# Substitutions in a nanobody against a RelE/ParE family toxin

The surface covered by the binder is a largely β-strand face of the target, rich in lysine and arginine, with tyrosine and valine side chains between the charges. The target is a type II toxin-antitoxin system RelE/ParE family toxin from Endozoicomonas, and the binder is a nanobody. The structures and the changes in binding described here are all computed predictions; none has been measured.

Target sequence: MKVRLSVAARDDYRKIATYLDEHCPAVTDRILDTLKFNLDRLQDHPMAGNKVGRYRKIQVVGTPYVMYYLLTTSELLVVRIFHEKQKR

Starting nanobody sequence: EVQLQASGGGLVQAGGSLRLSCAASRSISDWEYQGWYRQAPGKQRELVASIIGGDLEDYPDSVKGRFAISRDNAENTVYLQMNSLKPEDTAVYYCNTANDYNAEFWGQGTQVTVSS

Predicted starting complex, target first:
Amino acid sequence: MKVRLSVAARDDYRKIATYLDEHCPAVTDRILDTLKFNLDRLQDHPMAGNKVGRYRKIQVVGTPYVMYYLLTTSELLVVRIFHEKQKR
Amino acid sequence: EVQLQASGGGLVQAGGSLRLSCAASRSISDWEYQGWYRQAPGKQRELVASIIGGDLEDYPDSVKGRFAISRDNAENTVYLQMNSLKPEDTAVYYCNTANDYNAEFWGQGTQVTVSS
């Protein structure tokens, strides 16, 4: 299944990268690589996230981040990437 | 368990506006997803607005630019502002909320009728 990021999710990714460079530069590359790895895994396991209304939510293992995504018949659209405590 | 009460439906002329309310029996700030759906006679229920994380809104093309979802955590209420209403918008409107622990609750419907 093809995986895409929405404009909002790409902005979330950039904000995460900026935050990590400013506050935790030693771990920035590892966290971002882990995010990319988990995005690639969703291609093979699109149903791995828990349903939340019309979305699915998945913890990015090895990071404090979660992804929200939508499924269509042919693609997976990541709509947001939040810190696990940011969502309330 | 969350109980939802949808209200604000009624009869309105084409081009008019309505604001639907969905009042929750307790706080919805811990519930990530809120949605508005509609079902016309003989049709499947369809999404008309959703909000996740309190800020990401989504709308089908048929209502985009005319409908707006919002949420008031202090009042535990979700709203649907419907503008520029058309006869095609005639349906029973439903609200729901959901979390990632496989819990989902639906309100009773409220009828919206748009006359030409």

Numbering is sequential along each chain. In the starting model, binder residue E32 in CDR1 packs on the target's V52, forms a salt bridge with K57 and hydrogen-bonds to Y68. Its neighbor Y33 lies across target residues V52, G53, R54 and Y55. In CDR2, I52 packs on the target's Y55 and Y68, L56 on V79 and R80, while D55 and D58 form salt bridges with R80 and R54. D100 in CDR3 pairs with K57, and framework residue L47 packs on R54. This starting design is the first current lead.

## 1. S29->E/E32->T/S50->L/G53->S

The S29->E/E32->T/S50->L/G53->S mutant is a much poorer predicted binder than the current lead, which stays in place. E32 holds the target's V52, K57 and Y68, whereas S29, S50 and G53 make only light contact, S50 with R54 and Y55. The mutant's placement is too uncertain for its new contacts to be read. One possible factor is S50->L, which sets a bulky, nonpolar side chain near a charged arginine.

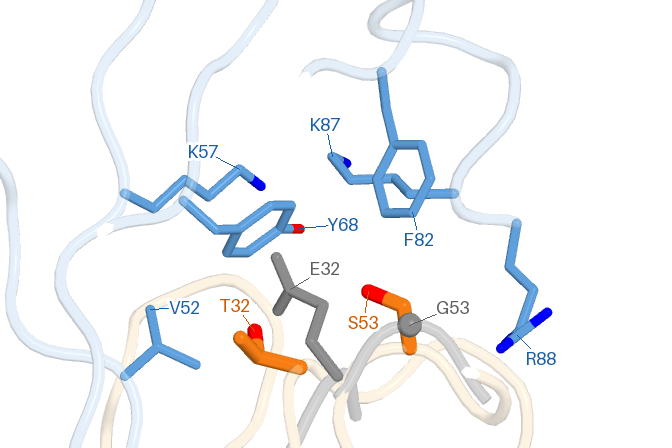
Close-up of E32->T and G53->S near target residues V52, K57, Y68, F82, K87 and R88, with the old side chain gray, the new one orange, the target blue, and the mutant laid onto the earlier pose. Only one of the repeated predictions is pictured each time, with dashes for its possible hydrogen bonds; the text goes by what most predictions agree on, which may be fewer bonds.

## 2. Y33->N/A98->G

For the Y33->N/A98->G mutant, the predicted effect is strongly negative, and neither substitution is kept. In the current lead, Y33 spreads over the target's V52, G53, R54 and Y55, while A98 in CDR3 lightly meets V52 and G53. No reliable arrangement replaces these contacts. Asparagine is smaller than tyrosine and has no aromatic ring, which probably costs packing at position 33.

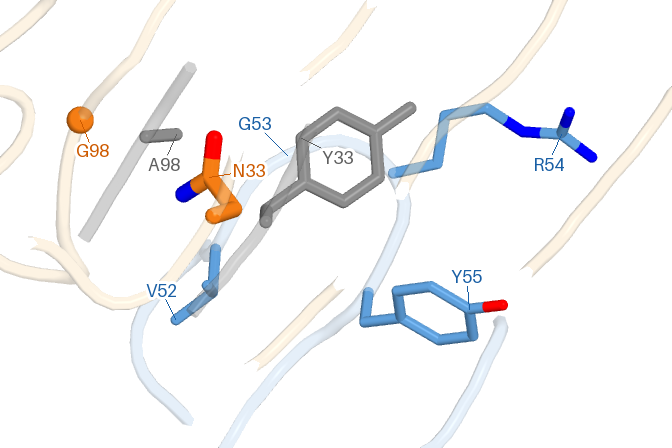
Close-up of Y33->N and A98->G near target residues V52, G53, R54 and Y55.

## 3. Y33->K/G53->Y/G54->D/D100->Q

Combining Y33->K, G53->Y, G54->D and D100->Q is predicted to diminish binding greatly, so the current lead is unchanged. Y33 packs beside the target's R54, and D100 forms a salt bridge with K57; the two glycines touch the target only lightly, near R88. The mutant has no dependable pose. Lysine at 33 adds positive charge to an already basic surface and glutamine at 100 removes a negative one, a likely electrostatic penalty.

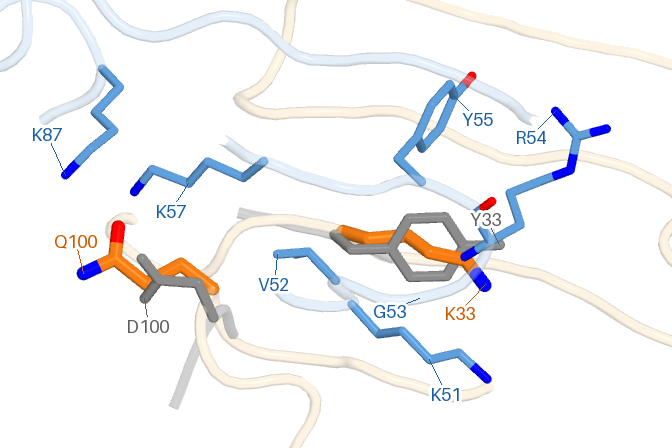
Close-up of Y33->K and D100->Q near target residues K51, V52, G53, R54, Y55, K57 and K87, with the mutant laid onto the earlier pose.

## 4. I52->F/N99->D

The I52->F/N99->D mutant is a far poorer predicted binder, and the current lead remains. I52 sits in CDR2 against the target's Y55 and Y68, while N99 in CDR3 lightly meets K51 and V52. The new contacts cannot be trusted. Phenylalanine is larger than isoleucine and may crowd this site, although the paired substitution leaves the cause open.

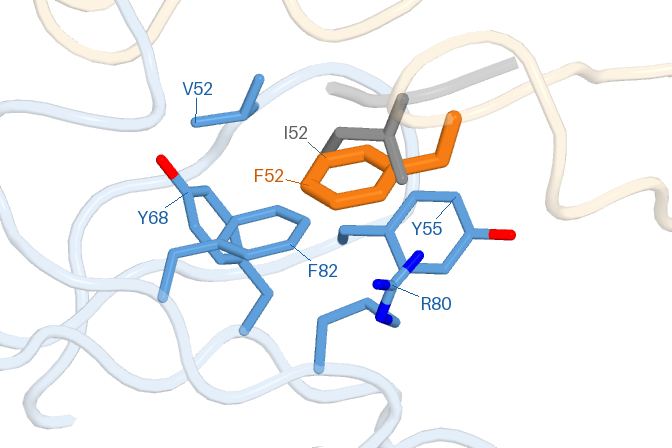
Close-up of I52->F near target residues V52, Y55, Y68, R80 and F82.

## 5. E32->Y/I52->Y

With E32->Y and I52->Y together, predicted binding falls sharply, and neither is carried forward. E32 contributes packing on the target's V52, a salt bridge with K57 and a hydrogen bond to Y68; I52 packs on Y55 and Y68. The model gives no secure replacement for either set. Two large aromatic rings in place of smaller side chains may be hard to accommodate side by side.

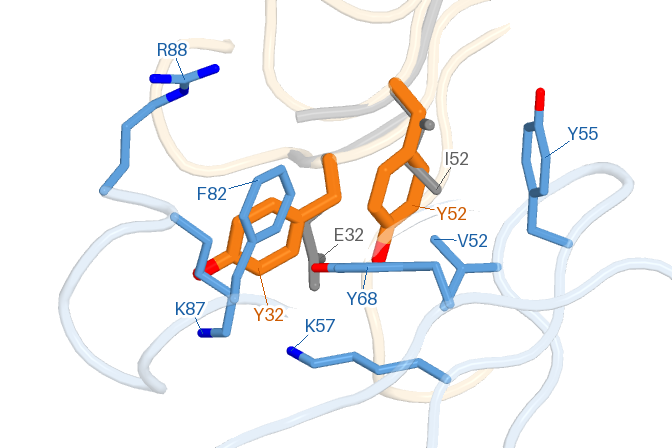
Close-up of E32->Y and I52->Y near target residues V52, Y55, K57, Y68, F82, K87 and R88, with the mutant laid onto the earlier pose.

## 6. I52->L/L56->F

The I52->L/L56->F mutant is a better predicted binder and becomes the current lead, carrying both substitutions. L52 keeps the packing on the target's Y55 and Y68. F56 retains V79 and R80 and adds A8 and Y55. The broader reach of the aromatic ring plausibly helps, but the two substitutions are not separated.

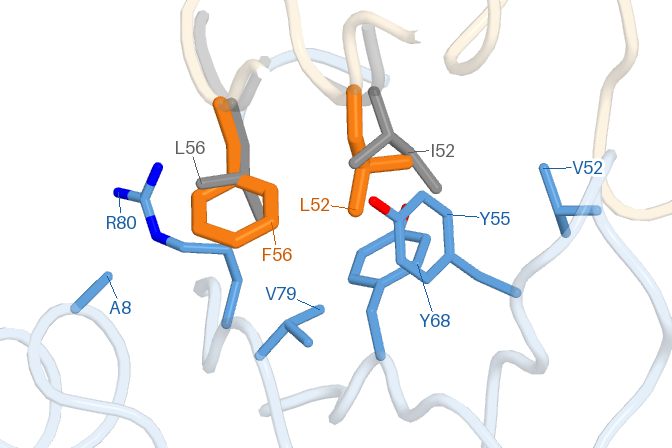
Close-up of L56->F and I52->L near target residues A8, V52, Y55, Y68, V79 and R80.

## 7. Y33->I/L52->P/F56->A/D100->A

The predicted effect of Y33->I, L52->P, F56->A and D100->A is strongly negative, leaving the current lead as it was. Together these positions supply packing on the target's V52, Y55, Y68, V79 and R80 and the salt bridge with K57. The mutant's pose is unreliable. Losing two aromatic rings and an acidic group at once probably removes too much of the interface, with no single substitution identifiable as the cause.

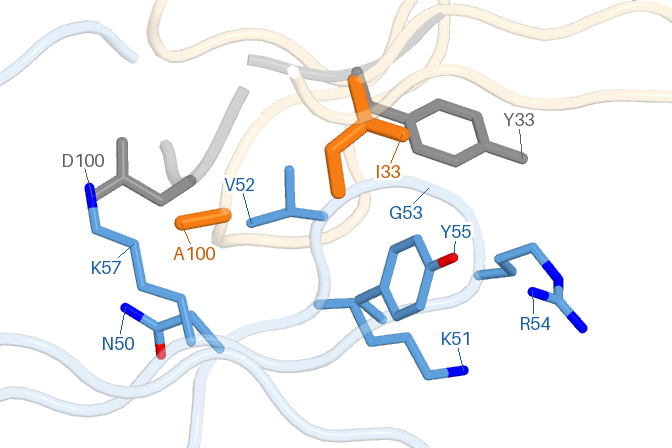
Close-up of Y33->I and D100->A near target residues N50, K51, V52, G53, R54, Y55 and K57, with the mutant laid onto the earlier pose.

## 8. Y33->I/L52->I/D55->N/N99->Y

The Y33->I/L52->I/D55->N/N99->Y mutant is a much poorer predicted binder than the current lead, which is retained. L52->I merely restores the starting residue against the target's Y55 and Y68. D55, however, forms salt bridges with R80 and K87 in the current lead, and Y33 packs around V52 and Y55. No firm pose shows what follows. Asparagine lacks the negative charge of aspartate, a likely loss beside two basic residues.

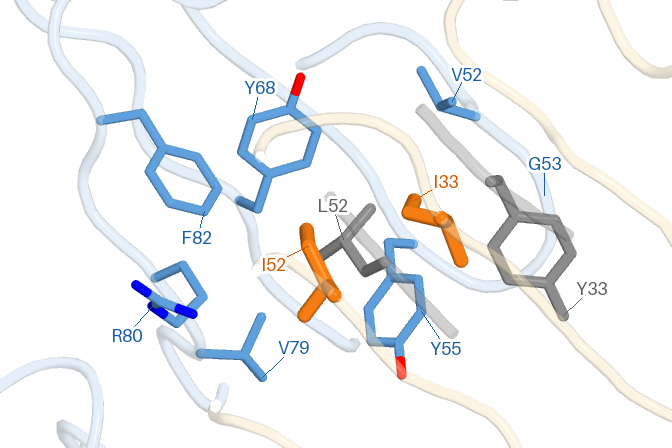
Close-up of Y33->I and L52->I near target residues V52, G53, Y55, Y68, V79, R80 and F82.

## 9. W31->Y/E32->L

Pairing W31->Y with E32->L is predicted to diminish binding severely; both are dropped. W31 only grazes the target's R88. E32 does more, packing on V52, Y68 and R88 while bonding to K57 and Y68. The mutant's contacts are too uncertain to interpret. Leucine places a nonpolar side chain where a polar one faced basic residues, which may be unfavorable.

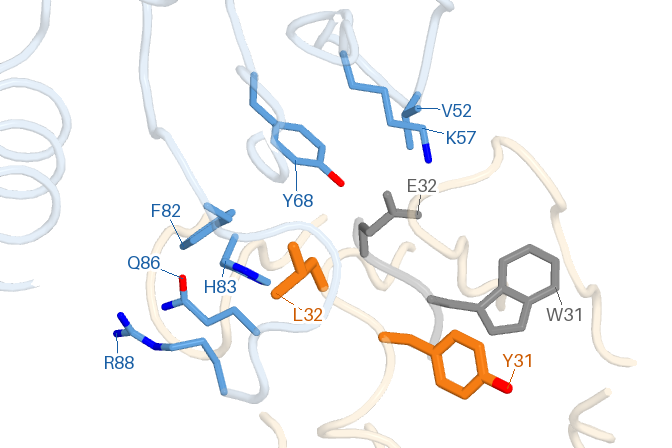
Close-up of E32->L and W31->Y near target residues V52, K57, Y68, F82, H83, Q86 and R88.

## 10. E32->V/D55->E/F56->W/A98->I

The E32->V/D55->E/F56->W/A98->I mutant is a far poorer predicted binder, so the current lead stands. Here the binder is modelled in a different pose. V32 packs on the target's Y55 and L70, E55 pairs with R88 instead of R80 and K87, W56 moves to Y68, F82, Q86, K87 and R88, and I98 meets L77. Added bulk at 56 and 98 may disfavor the original placement, but the shift prevents a residue-by-residue explanation.

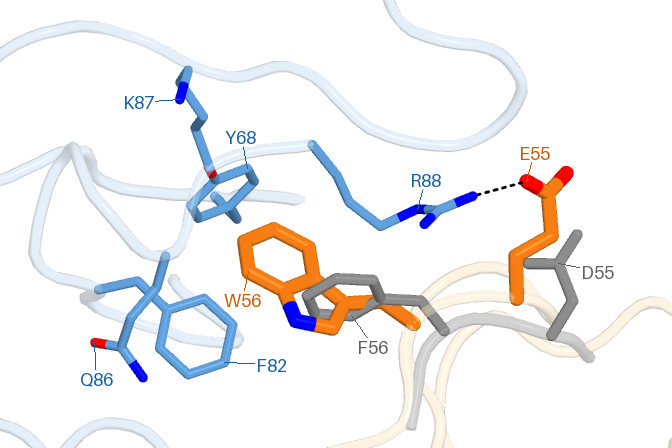
Close-up of F56->W and D55->E near target residues Y68, F82, Q86, K87 and R88, with the old binder laid onto the new pose.

## 11. L52->F/G53->W/F56->V/D100->I

For L52->F, G53->W, F56->V and D100->I combined, the predicted effect is strongly negative, and none is kept. In the current lead, L52 and F56 pack on the target's tyrosine-lined patch, the backbone of G53 hydrogen-bonds to K87, and D100 pairs with K57. The mutant settles in no convincing pose. Isoleucine at 100 cannot replace aspartate's charge opposite lysine, one probable contributor among four.

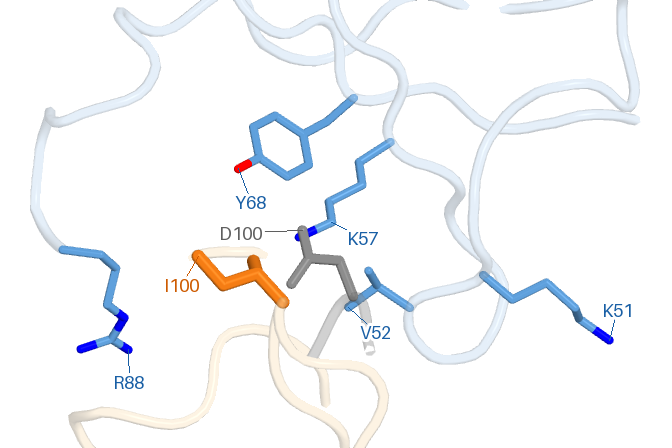
Close-up of D100->I near target residues K51, V52, K57, Y68 and R88.

## 12. D30->G/W31->Y/E32->P/L52->F

The D30->G/W31->Y/E32->P/L52->F mutant is a poorer predicted binder, by a plain rather than a large margin, and the current lead holds. P32 still packs on the target's V52 but loses Y68, R88 and the salt bridge with K57. Residues 30 and 31 lose their light touch on R88, and F56 no longer packs on R80. F52 adds V79 to Y55 and Y68, while D100 gains packing and a hydrogen bond with Y68. These gains apparently do not repay the polar contacts that nonpolar proline gives up.

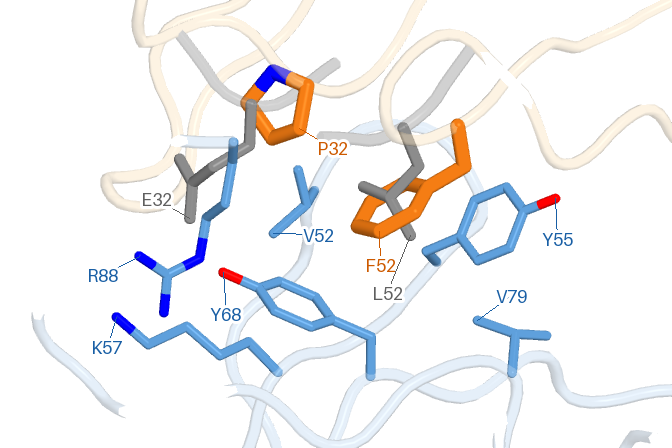
Close-up of E32->P and L52->F near target residues V52, Y55, K57, Y68, V79 and R88.

## 13. E32->T/S50->D/F56->Y/N99->D

Substituting E32->T, S50->D, F56->Y and N99->D is predicted to boost binding, and all four enter the new current lead. T32 keeps the packing on the target's V52, Y68 and R88 but loses the polar bonds to K57 and Y68. D50 gains a salt bridge with R54. Y56 keeps the contacts of F56, and D99 still lies lightly near K51 and V52. Elsewhere, D100 gains a hydrogen bond to Y68, D58 packs on R54 and A98 on V52, while Y33 loses R54. The new negative charge beside R54 is a reasonable source of benefit, though nothing isolates it.

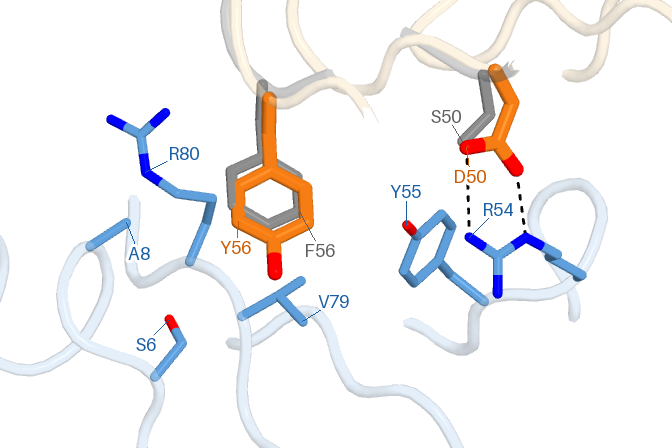
Close-up of F56->Y and S50->D near target residues S6, A8, R54, Y55, V79 and R80.

## 14. D50->S/G53->N/D100->Y/N102->G

The D50->S/G53->N/D100->Y/N102->G mutant is a much poorer predicted binder than the current lead, which is kept. S50 loses the salt bridge with the target's R54. Y100 still packs on K57 but gives up salt bridges with K57 and R88 and contact with Y68, and G102 loses a side-chain hydrogen bond to the backbone of K51. N53 gains packing on F82 and R88. Removing two acidic side chains from a basic surface probably outweighs that gain.

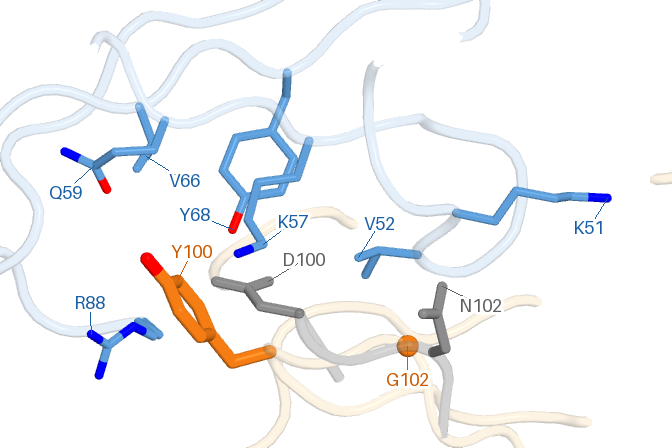
Close-up of D100->Y and N102->G near target residues K51, V52, K57, Q59, V66, Y68 and R88.

## 15. D50->L/D55->Q

Together, D50->L and D55->Q are predicted to weaken binding greatly, and the current lead is unchanged. D50 forms a salt bridge with the target's R54, and D55 forms one with R80. No trustworthy pose shows substitutes for them. Neither leucine nor glutamine carries a negative charge, so both attractions are likely lost.

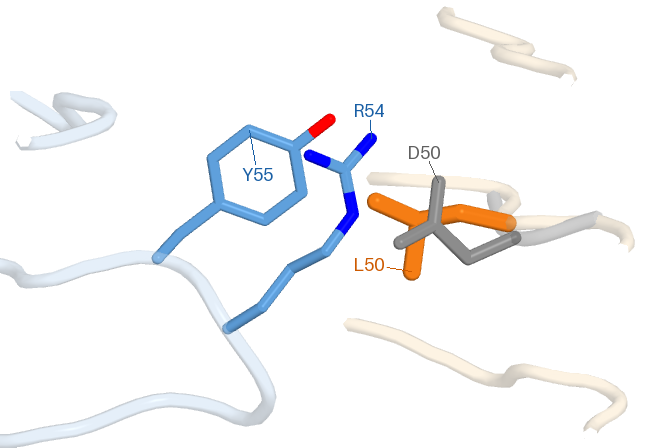
Close-up of D50->L near target residues R54 and Y55, with the mutant laid onto the earlier pose.

## 16. Y33->W/Y101->W

The Y33->W/Y101->W mutant has a strongly negative predicted effect, and both tyrosines stay. W33 nevertheless keeps the packing on the target's V52, G53 and Y55. W101 shifts its light contact from K57 to N50 and K51. Around them, L47 loses R54, A98 loses V52 and D100 stops packing on Y68, while binder residue R71 gains a hydrogen bond to the backbone of R88 and N102 packs on K51. The larger rings may disturb their neighbors, but these contacts do not fully explain so large a drop.

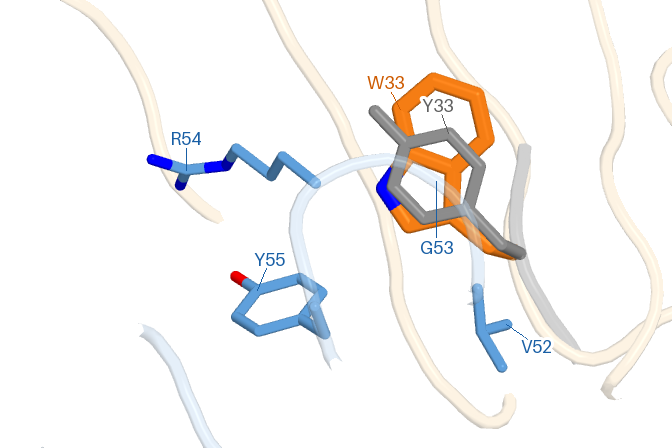
Close-up of Y33->W near target residues V52, G53, R54 and Y55.

## 17. G53->W/A98->M

With G53->W and A98->M, the mutant is a far poorer predicted binder, and the current lead remains. G53 lies lightly against the target's R88, and A98 packs on V52. The model finds no secure placement for the mutant. Both substitutions put large side chains where small ones sat close to the target, so crowding is a plausible reason.

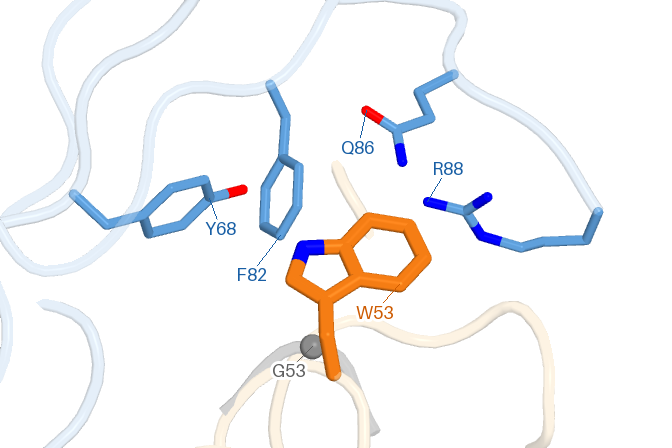
Close-up of G53->W near target residues Y68, F82, Q86 and R88.

## 18. T32->S/Y33->I/Y56->F/N102->E

The T32->S/Y33->I/Y56->F/N102->E mutant is predicted to bind much more weakly, and nothing is carried forward. T32->S is a modest change, and Y56->F returns a residue from the previous lead. Y33 packs on the target's V52, G53 and Y55, and N102 hydrogen-bonds to the backbone of K51. The mutant's own contacts are unresolved. Replacing the ring at 33 with a smaller aliphatic side chain is a likely contributor, not a proven cause.

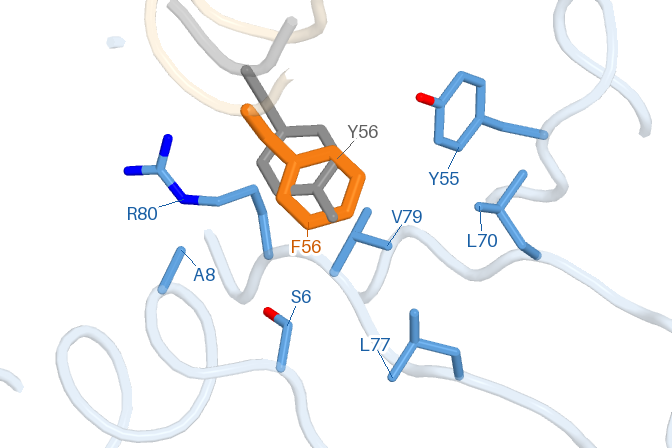
Close-up of Y56->F near target residues S6, A8, Y55, L70, L77, V79 and R80.

## 19. Y33->T/D50->W/Y56->V/N102->H

Y33->T, D50->W, Y56->V and N102->H together make a much poorer predicted binder, and the current lead is not replaced. The original side chains pack on the target's V52, Y55, V79 and R80, pair with R54, and hydrogen-bond to the backbone of K51. No dependable pose preserves these roles. The loss of aromatic rings at 33 and 56 and of negative charge at 50 may act together.

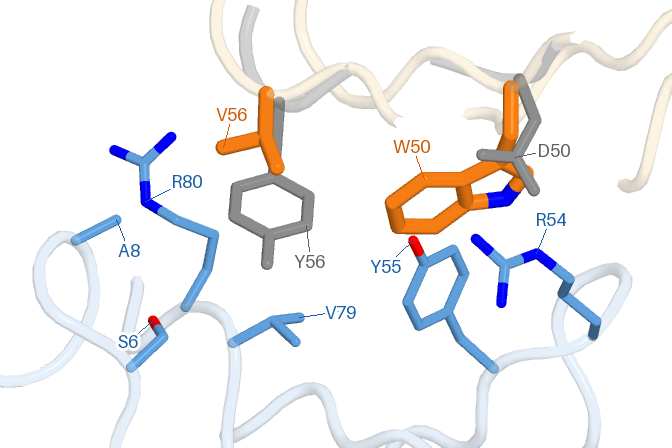
Close-up of Y56->V and D50->W near target residues S6, A8, R54, Y55, V79 and R80, with the mutant laid onto the earlier pose.

## Final design and what this target wants

The best design overall is the mutant from trial 13. It carries E32->T, S50->D, I52->L, L56->Y and N99->D relative to the start, and is a much better predicted binder than that design, with moderate confidence in its modelled interface.

Final nanobody sequence: EVQLQASGGGLVQAGGSLRLSCAASRSISDWTYQGWYRQAPGKQRELVADILGGDYEDYPDSVKGRFAISRDNAENTVYLQMNSLKPEDTAVYYCNTADDYNAEFWGQGTQVTVSS

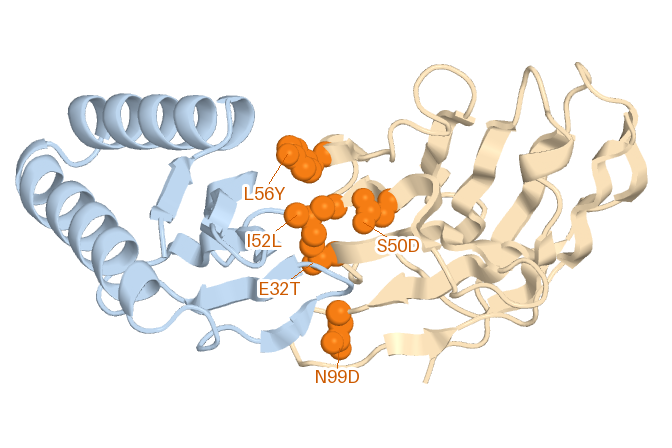
The whole final complex, with the target pale blue, the binder pale orange, and the side chains that differ from the start shown as orange spheres.

The predictions favor a binder that meets this basic surface with well-placed acidic side chains and fills the spaces between charges with fitted packing. D50 and D58 face the target's R54, D55 faces R80, and D100 faces K57 and R88. Every replacement tried at D55 or D100 accompanies a large predicted loss, even D55->E, which keeps the charge. D58 is never varied, so its importance rests on contacts alone.

Tyrosine is the favored residue at 33, where it packs on V52, G53 and Y55; asparagine, lysine, isoleucine, threonine and even tryptophan all appear in losing mutants. At 56, an aromatic ring suits A8, Y55, V79 and R80. Phenylalanine and tyrosine both occur in leads, while alanine, valine and tryptophan do not. Leucine at 52 fits against Y55 and Y68, whereas proline and larger aromatic residues coincide with losses.

Position 32 shows that a salt bridge is not always essential: threonine, small and polar, replaces glutamate in the final design. Bulky or nonpolar residues there appear only in poorer mutants. Small residues are also the safer choice at 53 and 98, and N102 is worth keeping for its bond to the backbone of K51. Things to avoid are added positive charge, lost acidic groups and oversized side chains in close-packed spots. Because most substitutions were tested in combination, these are predicted preferences to test one at a time, not settled rules.